The target was the PDZ domain of human PDZ and LIM domain protein 7: MDSFKVVLEGPAPWGFRLQGGKDFNVPLSISRLTPGGKAAQAGVAVGDWVLSIDGENAGSLTHIEAQNKIRACGERLSLGLSRAQ

The starting binder was an antibody Fv with these heavy and light chains: VH: QVQLVQSGAEVKKPGSSVKVSCKASGGSIRSYLISWVRQAPGQGLEWMGWIFLIFKMTNYAQKFQGRVIITADESSNTAYMELNSLKSEDTAVYYCAKMLRSNSSSVKNLLVFYLQIWGQGTMVTVSS VL: DIVLTQTPLSLPVSLGDQASISCRSSQSVLKELIPSAIHWYLQKPGQSPKLLIYKNSNRESGVPDRFSGSGSGTDFTLKISRVEAEDLGVYFCSQTTISLRTTFGAGTKLELK

The predicted pose of the binder on its target:
């Protein structure tokens, strides 16, 4: 199984940063985690590829579009992730 | 543990095509980012492109755009590089390599990628 | 694309010498949104390239500590404190861009005098 989902309970901050996006012709990935932050506590790891944000395919999102979609989330953020070994 | 094993050497005529295979073991190619790099005799390394199968995404170097096709087959755990309209200057060793992400000794660091695991190379000779 | 310029292209040494190889990028490898770094590979005769140093200064597992990498911005250096016969070959610097597009320096051949 190389994909999984995490759900973060709001409100922001979620405790991660993104790298990549459609505008860079590369998938979005988790580039940083805030120590002890919500993403870290939920088991998100640096380098996880982002397959979806709130159930929507993230493969077509630019970097900024992905950030905006995340900022629009208030009470809950769902991430579909793929972890390469 | 991850290994990449490539198909054997090929001799081709100008104008033809070649398709080199790269079989992965020790993990699923579905989640790998596989790059292709070539090296002409006595020359340096030249990146050709990559495939990221889980996203069904490819990226090609501008020099090879329109001539190279990189594919992968999950069921055989194999990536392929096809180079069309071969010329004598395409004589080279062709390598596949798995890109790996780095998290250096620092926990919060720069996420970067490099070619950690290389196939053994496939010599392609283009001669009339 | 980022151009990497290696100097020297040929580096003749005696065993036991210190060796230093330079890699200069045409622009900073550290960009705002998706940063990159310099990596170093050794290709021994008849072999595939093998990773030595990743992310400027980190040695790959199994690489002896006589190899060290340093630098930032546009200027990067690989040093070998005492060259051994097994170190001979061609050294390439490399970087990978925001779109995971890779470029290599032209290579530096480390060879005996």
């Amino acid at each position: 199984m190389d994909s999984f989902k995490v759900v973060l309970e709001g409100p922001a901050p979620w405790g991660f940063r993104l790298q990549g996006g459609k505008d860079f012709n590369v998938p979005l990935s988790i580039s940083r985690l805030t120590p002890g932050g919500k993403a870290a506590q939920a088991g998100v790891a640096v380098g996880d590829w982002v397959l979806s944000i709130d159930g929507e395919n993230a493969g077509s999102l630019t970097h900024i579009e992905a950030q905006n979609k995340i900022r629009a989330c208030g009470e809950r953020l769902s991430l579909g992730l793929s972890r390469a070994q | 543990q991850v290994q990449l094993v490539q198909s054997g050497a090929e001799v081709k005529k100008p104008g033809s095509s070649v398709k080199v295979s790269c079989k992965a073991s020790g993990g699923s190619i579905r989640s790998y980012l596989i790059s292709w790099v070539r090296q002409a005799p006595g020359q340096g390394l030249e990146w050709m492109g990559w495939i990221f199968l889980i996203f069904k995404m490819t990226n090609y170097a501008q020099k090879f755009q329109g001539r190279v096709i990189i594919t992968a087959d999950e069921s055989s755990n194999t990536a392929y590089m096809e180079l069309n309209s071969l010329k004598s200057e395409d004589t080279a060793v062709y390598y596949c390599a798995k890109m790996l992400r780095s998290n250096s000794s620092s926990v919060k660091n720069l996420l970067v990628f490099y070619l950690q695991i290389w196939g053994q190379g496939t010599m392609v000779t283009v001669s009339s | 694309d980022i151009v990497l310029t290696q100097t020297p292209l040929s580096l003749p040494v005696s065993l036991g010498d210190q060796a230093s190889i330079s890699c200069r990028s045409s622009q900073s490898v550290l960009k705002e949104l998706i940063p990159s770094a310099i990596h170093w590979y050794l290709q021994k005769p008849g072999q595939s390239p093998k990773l030595l140093i990743y992310k400027n200064s980190n040695r790959e597992s199994g690489v002896p500590d006589r190899f060290s990498g340093s630098g930032s911005g546009t200027d990067f250096t690989l040093k070998i404190s005492r060259v051994e016969a097994e170190d001979l070959g061609v050294y390439f610097c490399s970087q990978t861009t925001i779109s995971l597009r890779t470029t290599f320096g032209a290579g530096t051949k480390l060879e005996l005098k």

Residues are numbered sequentially along each chain, not by an antibody convention. Every structure and binding effect described here was computed, and none was measured.

The starting site included the target's strand residues G47, W49, V50 and L51 and the loop at V26 and P27. Heavy-chain F52, I54, F55 and M57, all in CDR-H2, lay across this largely nonpolar surface. From CDR-H3, R101 met target G47, L111 met Q19, V46 and G47, and F113 met W49. Light-chain L100 rested against target V26. Each candidate was built on the baseline, the best design up to that point, and compared with it.

## Candidate 1

Heavy-chain F52->E with light-chain L100->I was flagged as probably binding far more loosely than the baseline. F52 had lain against target P27 and W49, and L100 against V26, but the candidate could not be placed reliably, so its contacts were unknown. Burying a carboxylate against proline and tryptophan costs hydration, which made the glutamate a likelier cause than the conservative light-chain edit. The start remained the baseline.

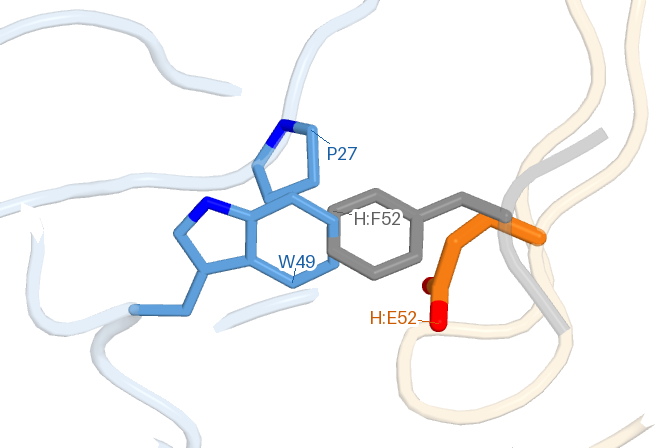
Heavy-chain F52->E beside target P27 and W49, with the old side chain gray, the new one orange and target residues blue. These views use one predicted model apiece and draw its polar contacts as dashes; the text follows the consensus of the predictions, so the two can differ.

## Candidate 2

The predicted outcome of heavy-chain I54->E with light-chain P35->T was a loss of binding. Glutamate still lay against target L51, putting a charge where two aliphatic side chains had met, and threonine lost the proline's faint contact with target Q19. The pose shifted, and heavy-chain R101 left target G47 for W49 and hydrogen bonds to S82. Those bonds apparently did not offset the cost, and both edits were dropped.

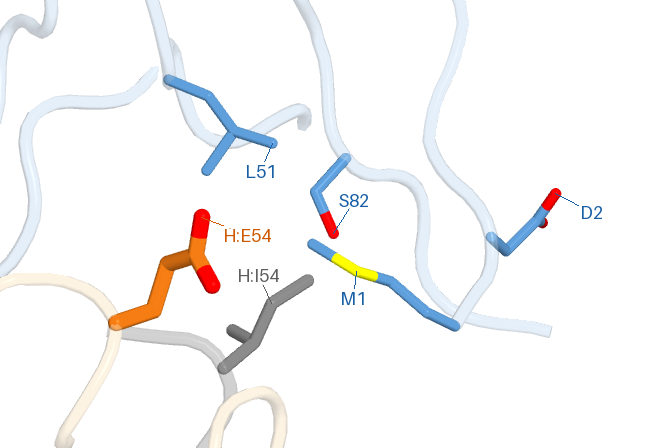
Heavy-chain I54->E with target M1, D2, L51 and S82.

## Candidate 3

Heavy-chain F52->L and N103->R made the binder more potent at binding, by prediction. Leucine kept the contact with target W49 and gave up P27. In CDR-H3, N103 had made no lasting contact, whereas the longer arginine hydrogen-bonded to the backbone of target V46.

The pose shifted here too. The backbone of heavy-chain T58 bonded to target N25, heavy-chain L100 reached Q85, and R101 moved its packing from G47 to W49. A smaller nonpolar residue at 52 may have let both loops settle, though neither edit was tested alone. This candidate became the baseline.

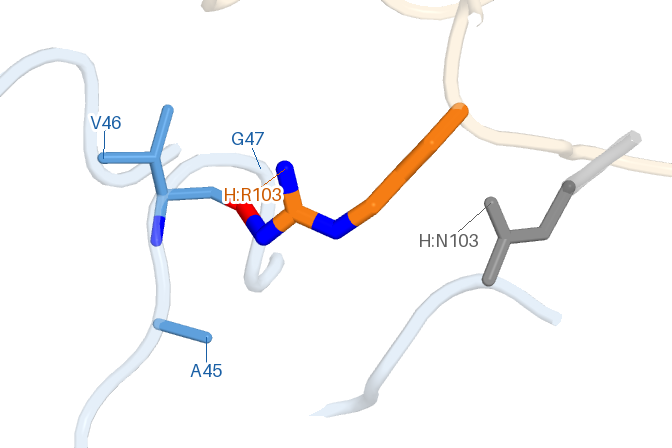
Heavy-chain N103->R with target A45, V46 and G47, the old binder laid onto the new pose.

## Candidate 4

Heavy-chain R101->V with L111->M was flagged as a probably weaker binder. In the baseline, R101 lay along target W49, R83 and A84 and hydrogen-bonded to G47, S82 and Q85. Valine, short and without a polar tip, only grazed A84 and Q85.

Methionine added target Q19 and S29 to the leucine's G47 contact, but the pose moved, and heavy-chain S102 and N109 lost their hold on target Q85 and V46. Loss of the arginine's network was the most plausible explanation. Neither edit was kept.

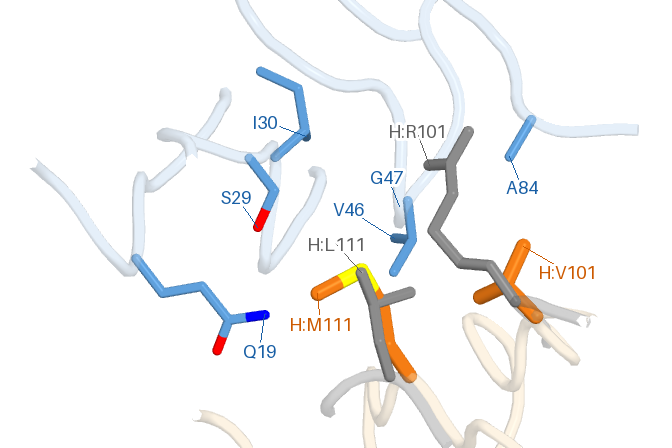
Heavy-chain R101->V and L111->M with target Q19, S29, I30, V46, G47 and A84, the old binder laid onto the new pose.

## Candidate 5

The computed outcome of heavy-chain F55->E, R101->I and L111->W was a large loss of binding. No dependable pose emerged. F55 had spanned target P27, W49, V50, L51 and G59, a surface ill suited to a charge. Isoleucine could not supply the side-chain hydrogen bonds of R101, and tryptophan added much bulk beside target G47. Any of these could have contributed, and all were discarded.

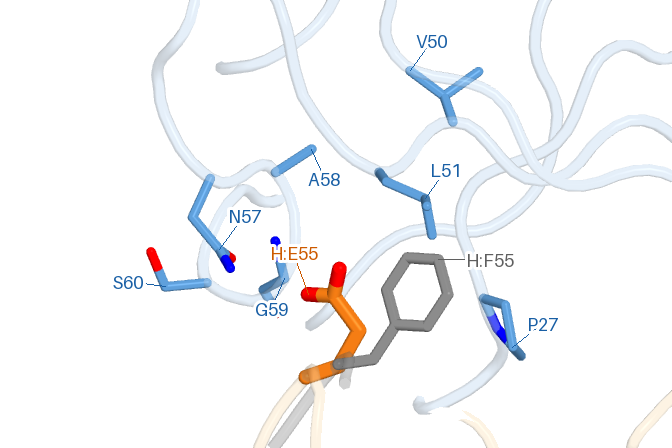
Heavy-chain F55->E with target P27, V50, L51, N57, A58, G59 and S60, the variant laid onto the earlier design's pose.

## Candidate 6

Heavy-chain S31->V and V107->S left the binder about equally potent in the prediction. Valine at 31, in CDR-H1, reached target D2 where serine had no settled partner, but a nonpolar group presumably gained little beside an acid. Position 107 stayed off the target with either residue. Heavy-chain F55 traded target V50 for L28, and R101 lost contact with R83. The baseline stood.

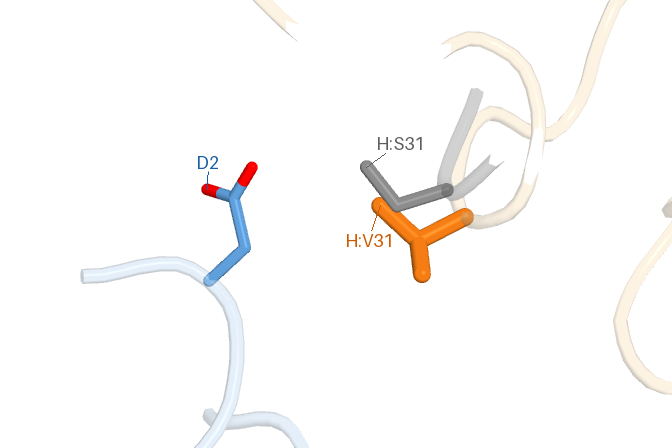
Heavy-chain S31->V beside target D2.

## Candidate 7

Heavy-chain S31->V with L111->I was flagged as probably indistinguishable from the baseline in binding. Valine again met target D2. Isoleucine, branched closer to the backbone than leucine, kept target G47 and added A84, while heavy-chain S102 lost its hydrogen bond to Q85. The small gains and losses may have cancelled, and the pair was not adopted.

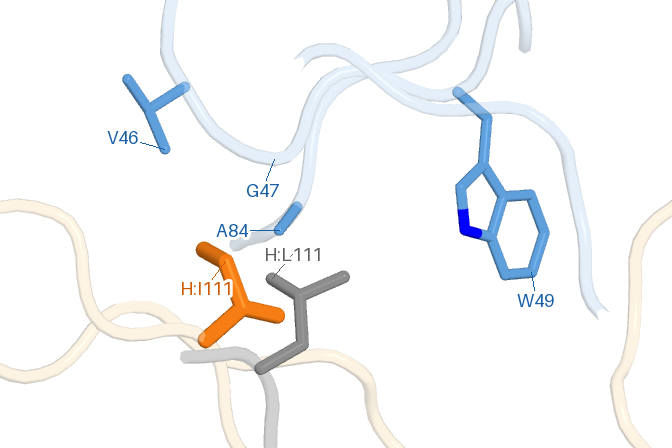
Heavy-chain L111->I with target V46, G47, W49 and A84.

## Candidate 8

For heavy-chain L52->F with T58->N, the modelled outcome was a loss of binding. The restored phenylalanine regained target P27 alongside W49, and asparagine preserved the backbone bond to N25. In CDR-H3, however, R101 recovered target G47 packing while losing A84 and its bond to the S82 side chain, and L100 left Q85.

This partly undid the rearrangement in candidate 3, suggesting that the larger ring hindered the seating of CDR-H3, although T58->N could have shared the blame. L52 and T58 stayed.

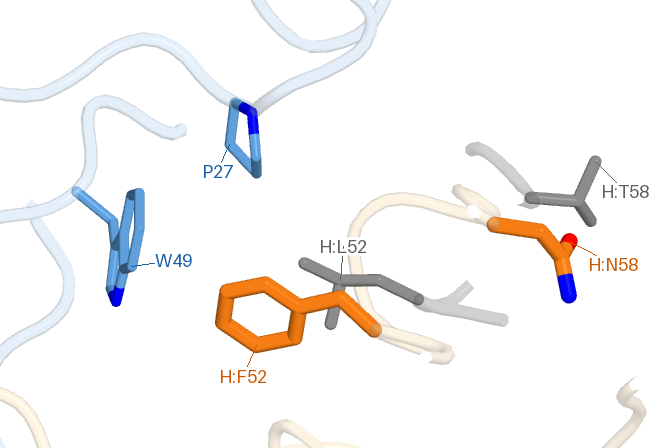
Heavy-chain L52->F and T58->N with target P27 and W49.

## Candidate 9

With heavy-chain L100->Y and S102->R, predicted binding strength was about unchanged. Tyrosine rested against target Q85 as leucine had. Arginine gave up the serine's bond to the Q85 backbone and merely skimmed A84 and Q85, while heavy-chain R101 lost target R83. This edge of the site seemed to tolerate larger residues without rewarding them, and the baseline was retained.

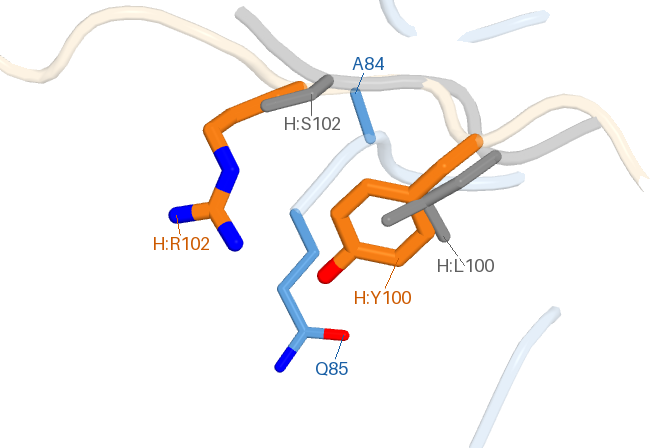
Heavy-chain S102->R and L100->Y with target A84 and Q85.

## Candidate 10

Heavy-chain S31->G, L33->V and L111->I were together flagged as probably binding more tightly. Neither S31 nor L33 had held a persistent contact. Glycine now brushed target M1 and W49, and valine brushed W49. Isoleucine again added target A84 to G47, and heavy-chain F55 exchanged V50 for L28.

Those last two changes had appeared without benefit in candidates 7 and 6, which pointed toward the CDR-H1 edits. Smaller residues there may have allowed a closer fit around target W49, though such light contacts did not establish it. All three edits entered the new baseline.

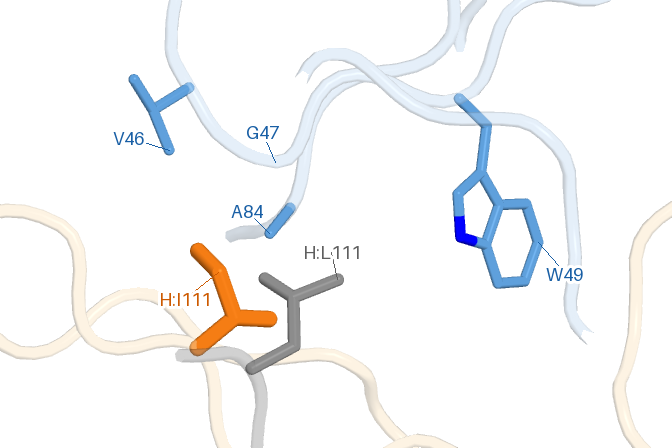
Heavy-chain L111->I with target V46, G47, W49 and A84.

## Candidate 11

The expected outcome of heavy-chain V33->L, S102->D and R103->S was a loss of binding. Leucine pressed more fully against target W49, but aspartate lost the serine's bond to Q85. In this baseline, R103 lay against target A84 and made a backbone-to-backbone bond with Q85, despite sitting near the like charge of R83. Serine removed that charge but kept only faint contacts.

Heavy-chain R101 gained a bond to the target R83 backbone and light-chain L100 regained V26, while heavy-chain F55, M57 and I111 lost target L28, N25 and A84, respectively. The scattered losses apparently outweighed the gains, and the edits were set aside.

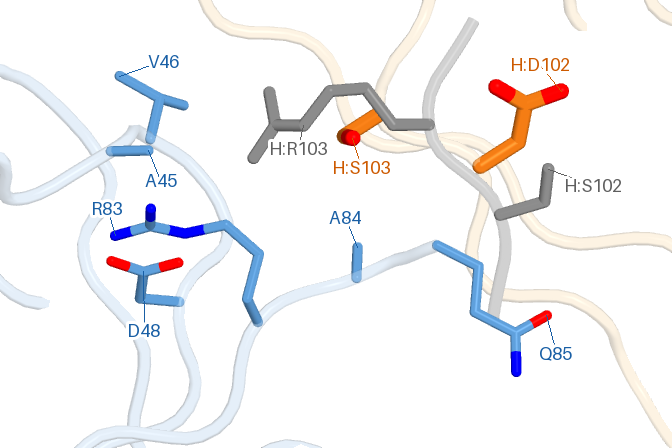
Heavy-chain R103->S and S102->D with target A45, V46, D48, R83, A84 and Q85.

## Candidate 12

Heavy-chain N59->T and R103->K, with light-chain S99->G, made the binder less potent by prediction. Threonine turned a slight contact with target N25 into a hydrogen bond. Lysine kept the A84 and Q85 interactions without closely approaching target R83, and glycine grazed target V26 as serine had. These contacts did not explain the decline. The baseline was unchanged.

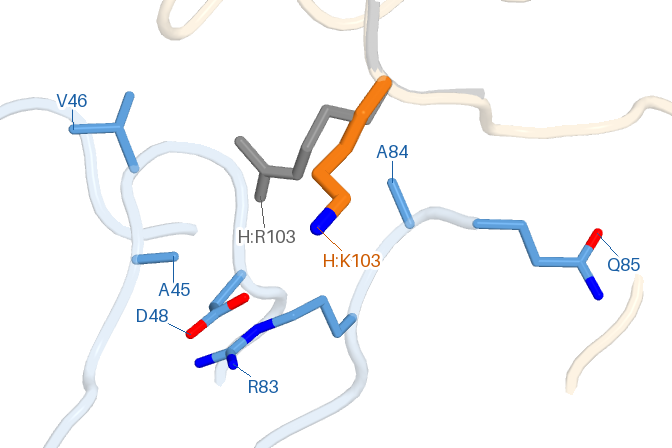
Heavy-chain R103->K with target A45, V46, D48, R83, A84 and Q85.

## Candidate 13

Heavy-chain G31->H with I111->Y was flagged as probably binding much more weakly. Histidine grazed target D2 instead of M1 and W49. Tyrosine kept target G47 and A84 and added both packing and a hydrogen bond at V46, while heavy-chain F55 returned from L28 to V50. The contacts alone did not account for so large a drop, although rings at both positions may have crowded the fit. Neither edit was carried forward.

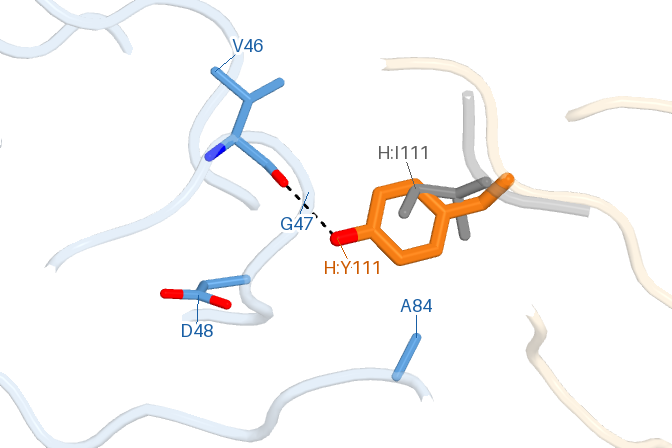
Heavy-chain I111->Y with target V46, G47, D48 and A84.

## Candidate 14

The predicted outcome of heavy-chain G31->V with light-chain P35->N was a loss of binding. Valine still brushed target W49 but no longer M1, and light-chain position 35 had no stable contact with either residue. The result fitted a preference for glycine at 31, perhaps for its size or backbone freedom, but removing the proline could also have altered CDR-L1. Both edits were rejected.

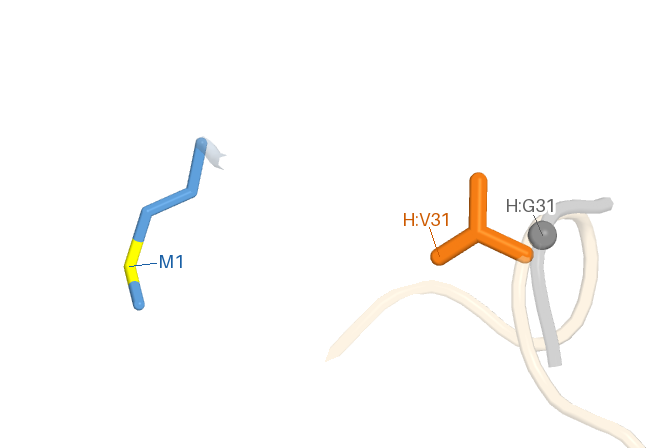
Heavy-chain G31->V beside target M1.

## Candidate 15

Heavy-chain M57->V and R103->K rendered the binder far less potent in the model. The long, flexible methionine had lain across target K22, N25, V26 and P27, and valine held none of them. Lysine lost target A84 and Q85, heavy-chain T58 lost its bond to N25, and F55 picked up V50. Lysine had kept its contacts in candidate 12, so shortening residue 57 was the likelier source of the wider disruption. The baseline remained.

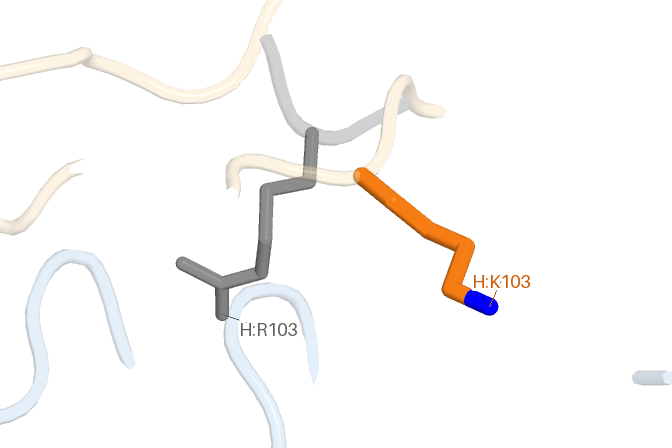
Heavy-chain R103->K, the old binder laid onto the new pose, with no target residue close enough to be drawn.

## The resulting design

Candidate 10 was the best overall, with a confidently modelled interface and much stronger predicted binding than the start. It carried heavy-chain S31->G, L33->V, F52->L, N103->R and L111->I, with the light chain unchanged: VH: QVQLVQSGAEVKKPGSSVKVSCKASGGSIRGYVISWVRQAPGQGLEWMGWILLIFKMTNYAQKFQGRVIITADESSNTAYMELNSLKSEDTAVYYCAKMLRSRSSSVKNLIVFYLQIWGQGTMVTVSS VL: DIVLTQTPLSLPVSLGDQASISCRSSQSVLKELIPSAIHWYLQKPGQSPKLLIYKNSNRESGVPDRFSGSGSGTDFTLKISRVEAEDLGVYFCSQTTISLRTTFGAGTKLELK

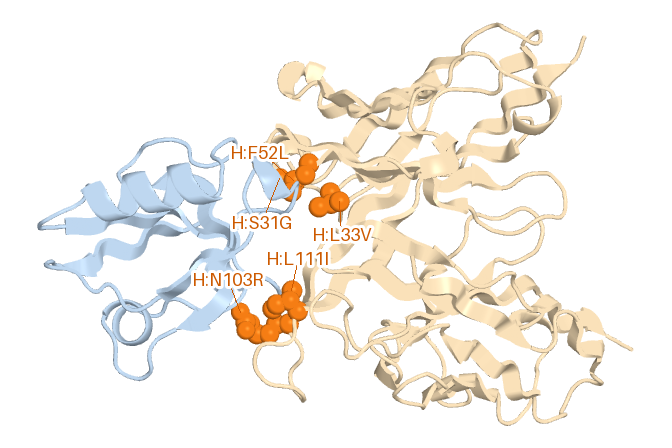
The whole final complex, with the target pale blue, the binder pale orange and side chains that differ from the start as orange spheres.

The predictions favored a nonpolar CDR-H2 over the target's P27, W49 and L51 surface: heavy-chain L52 against W49, I54 against M1 and L51, the ring of F55 across the patch, and the long M57 reaching from K22 to P27. The backbone of T58 added a bond to target N25.

In CDR-H3, they favored R101 for its combined packing and hydrogen bonding around target G47, W49 and S82 to Q85, R103 beside A84 and Q85, and a medium aliphatic residue at 111 against G47. Small residues at heavy-chain 31 and 33 appeared to suit the approach to target W49, while positions 100, 102 and 107 tolerated some change.

They disfavored designs with glutamate at heavy-chain 52, 54 or 55, rings at 111, a shortened residue 57, or a replacement for either R101 or R103. Because the edits always came in groups, these preferences remained inferences, and an added contact or hydrogen bond was no assurance of better predicted binding.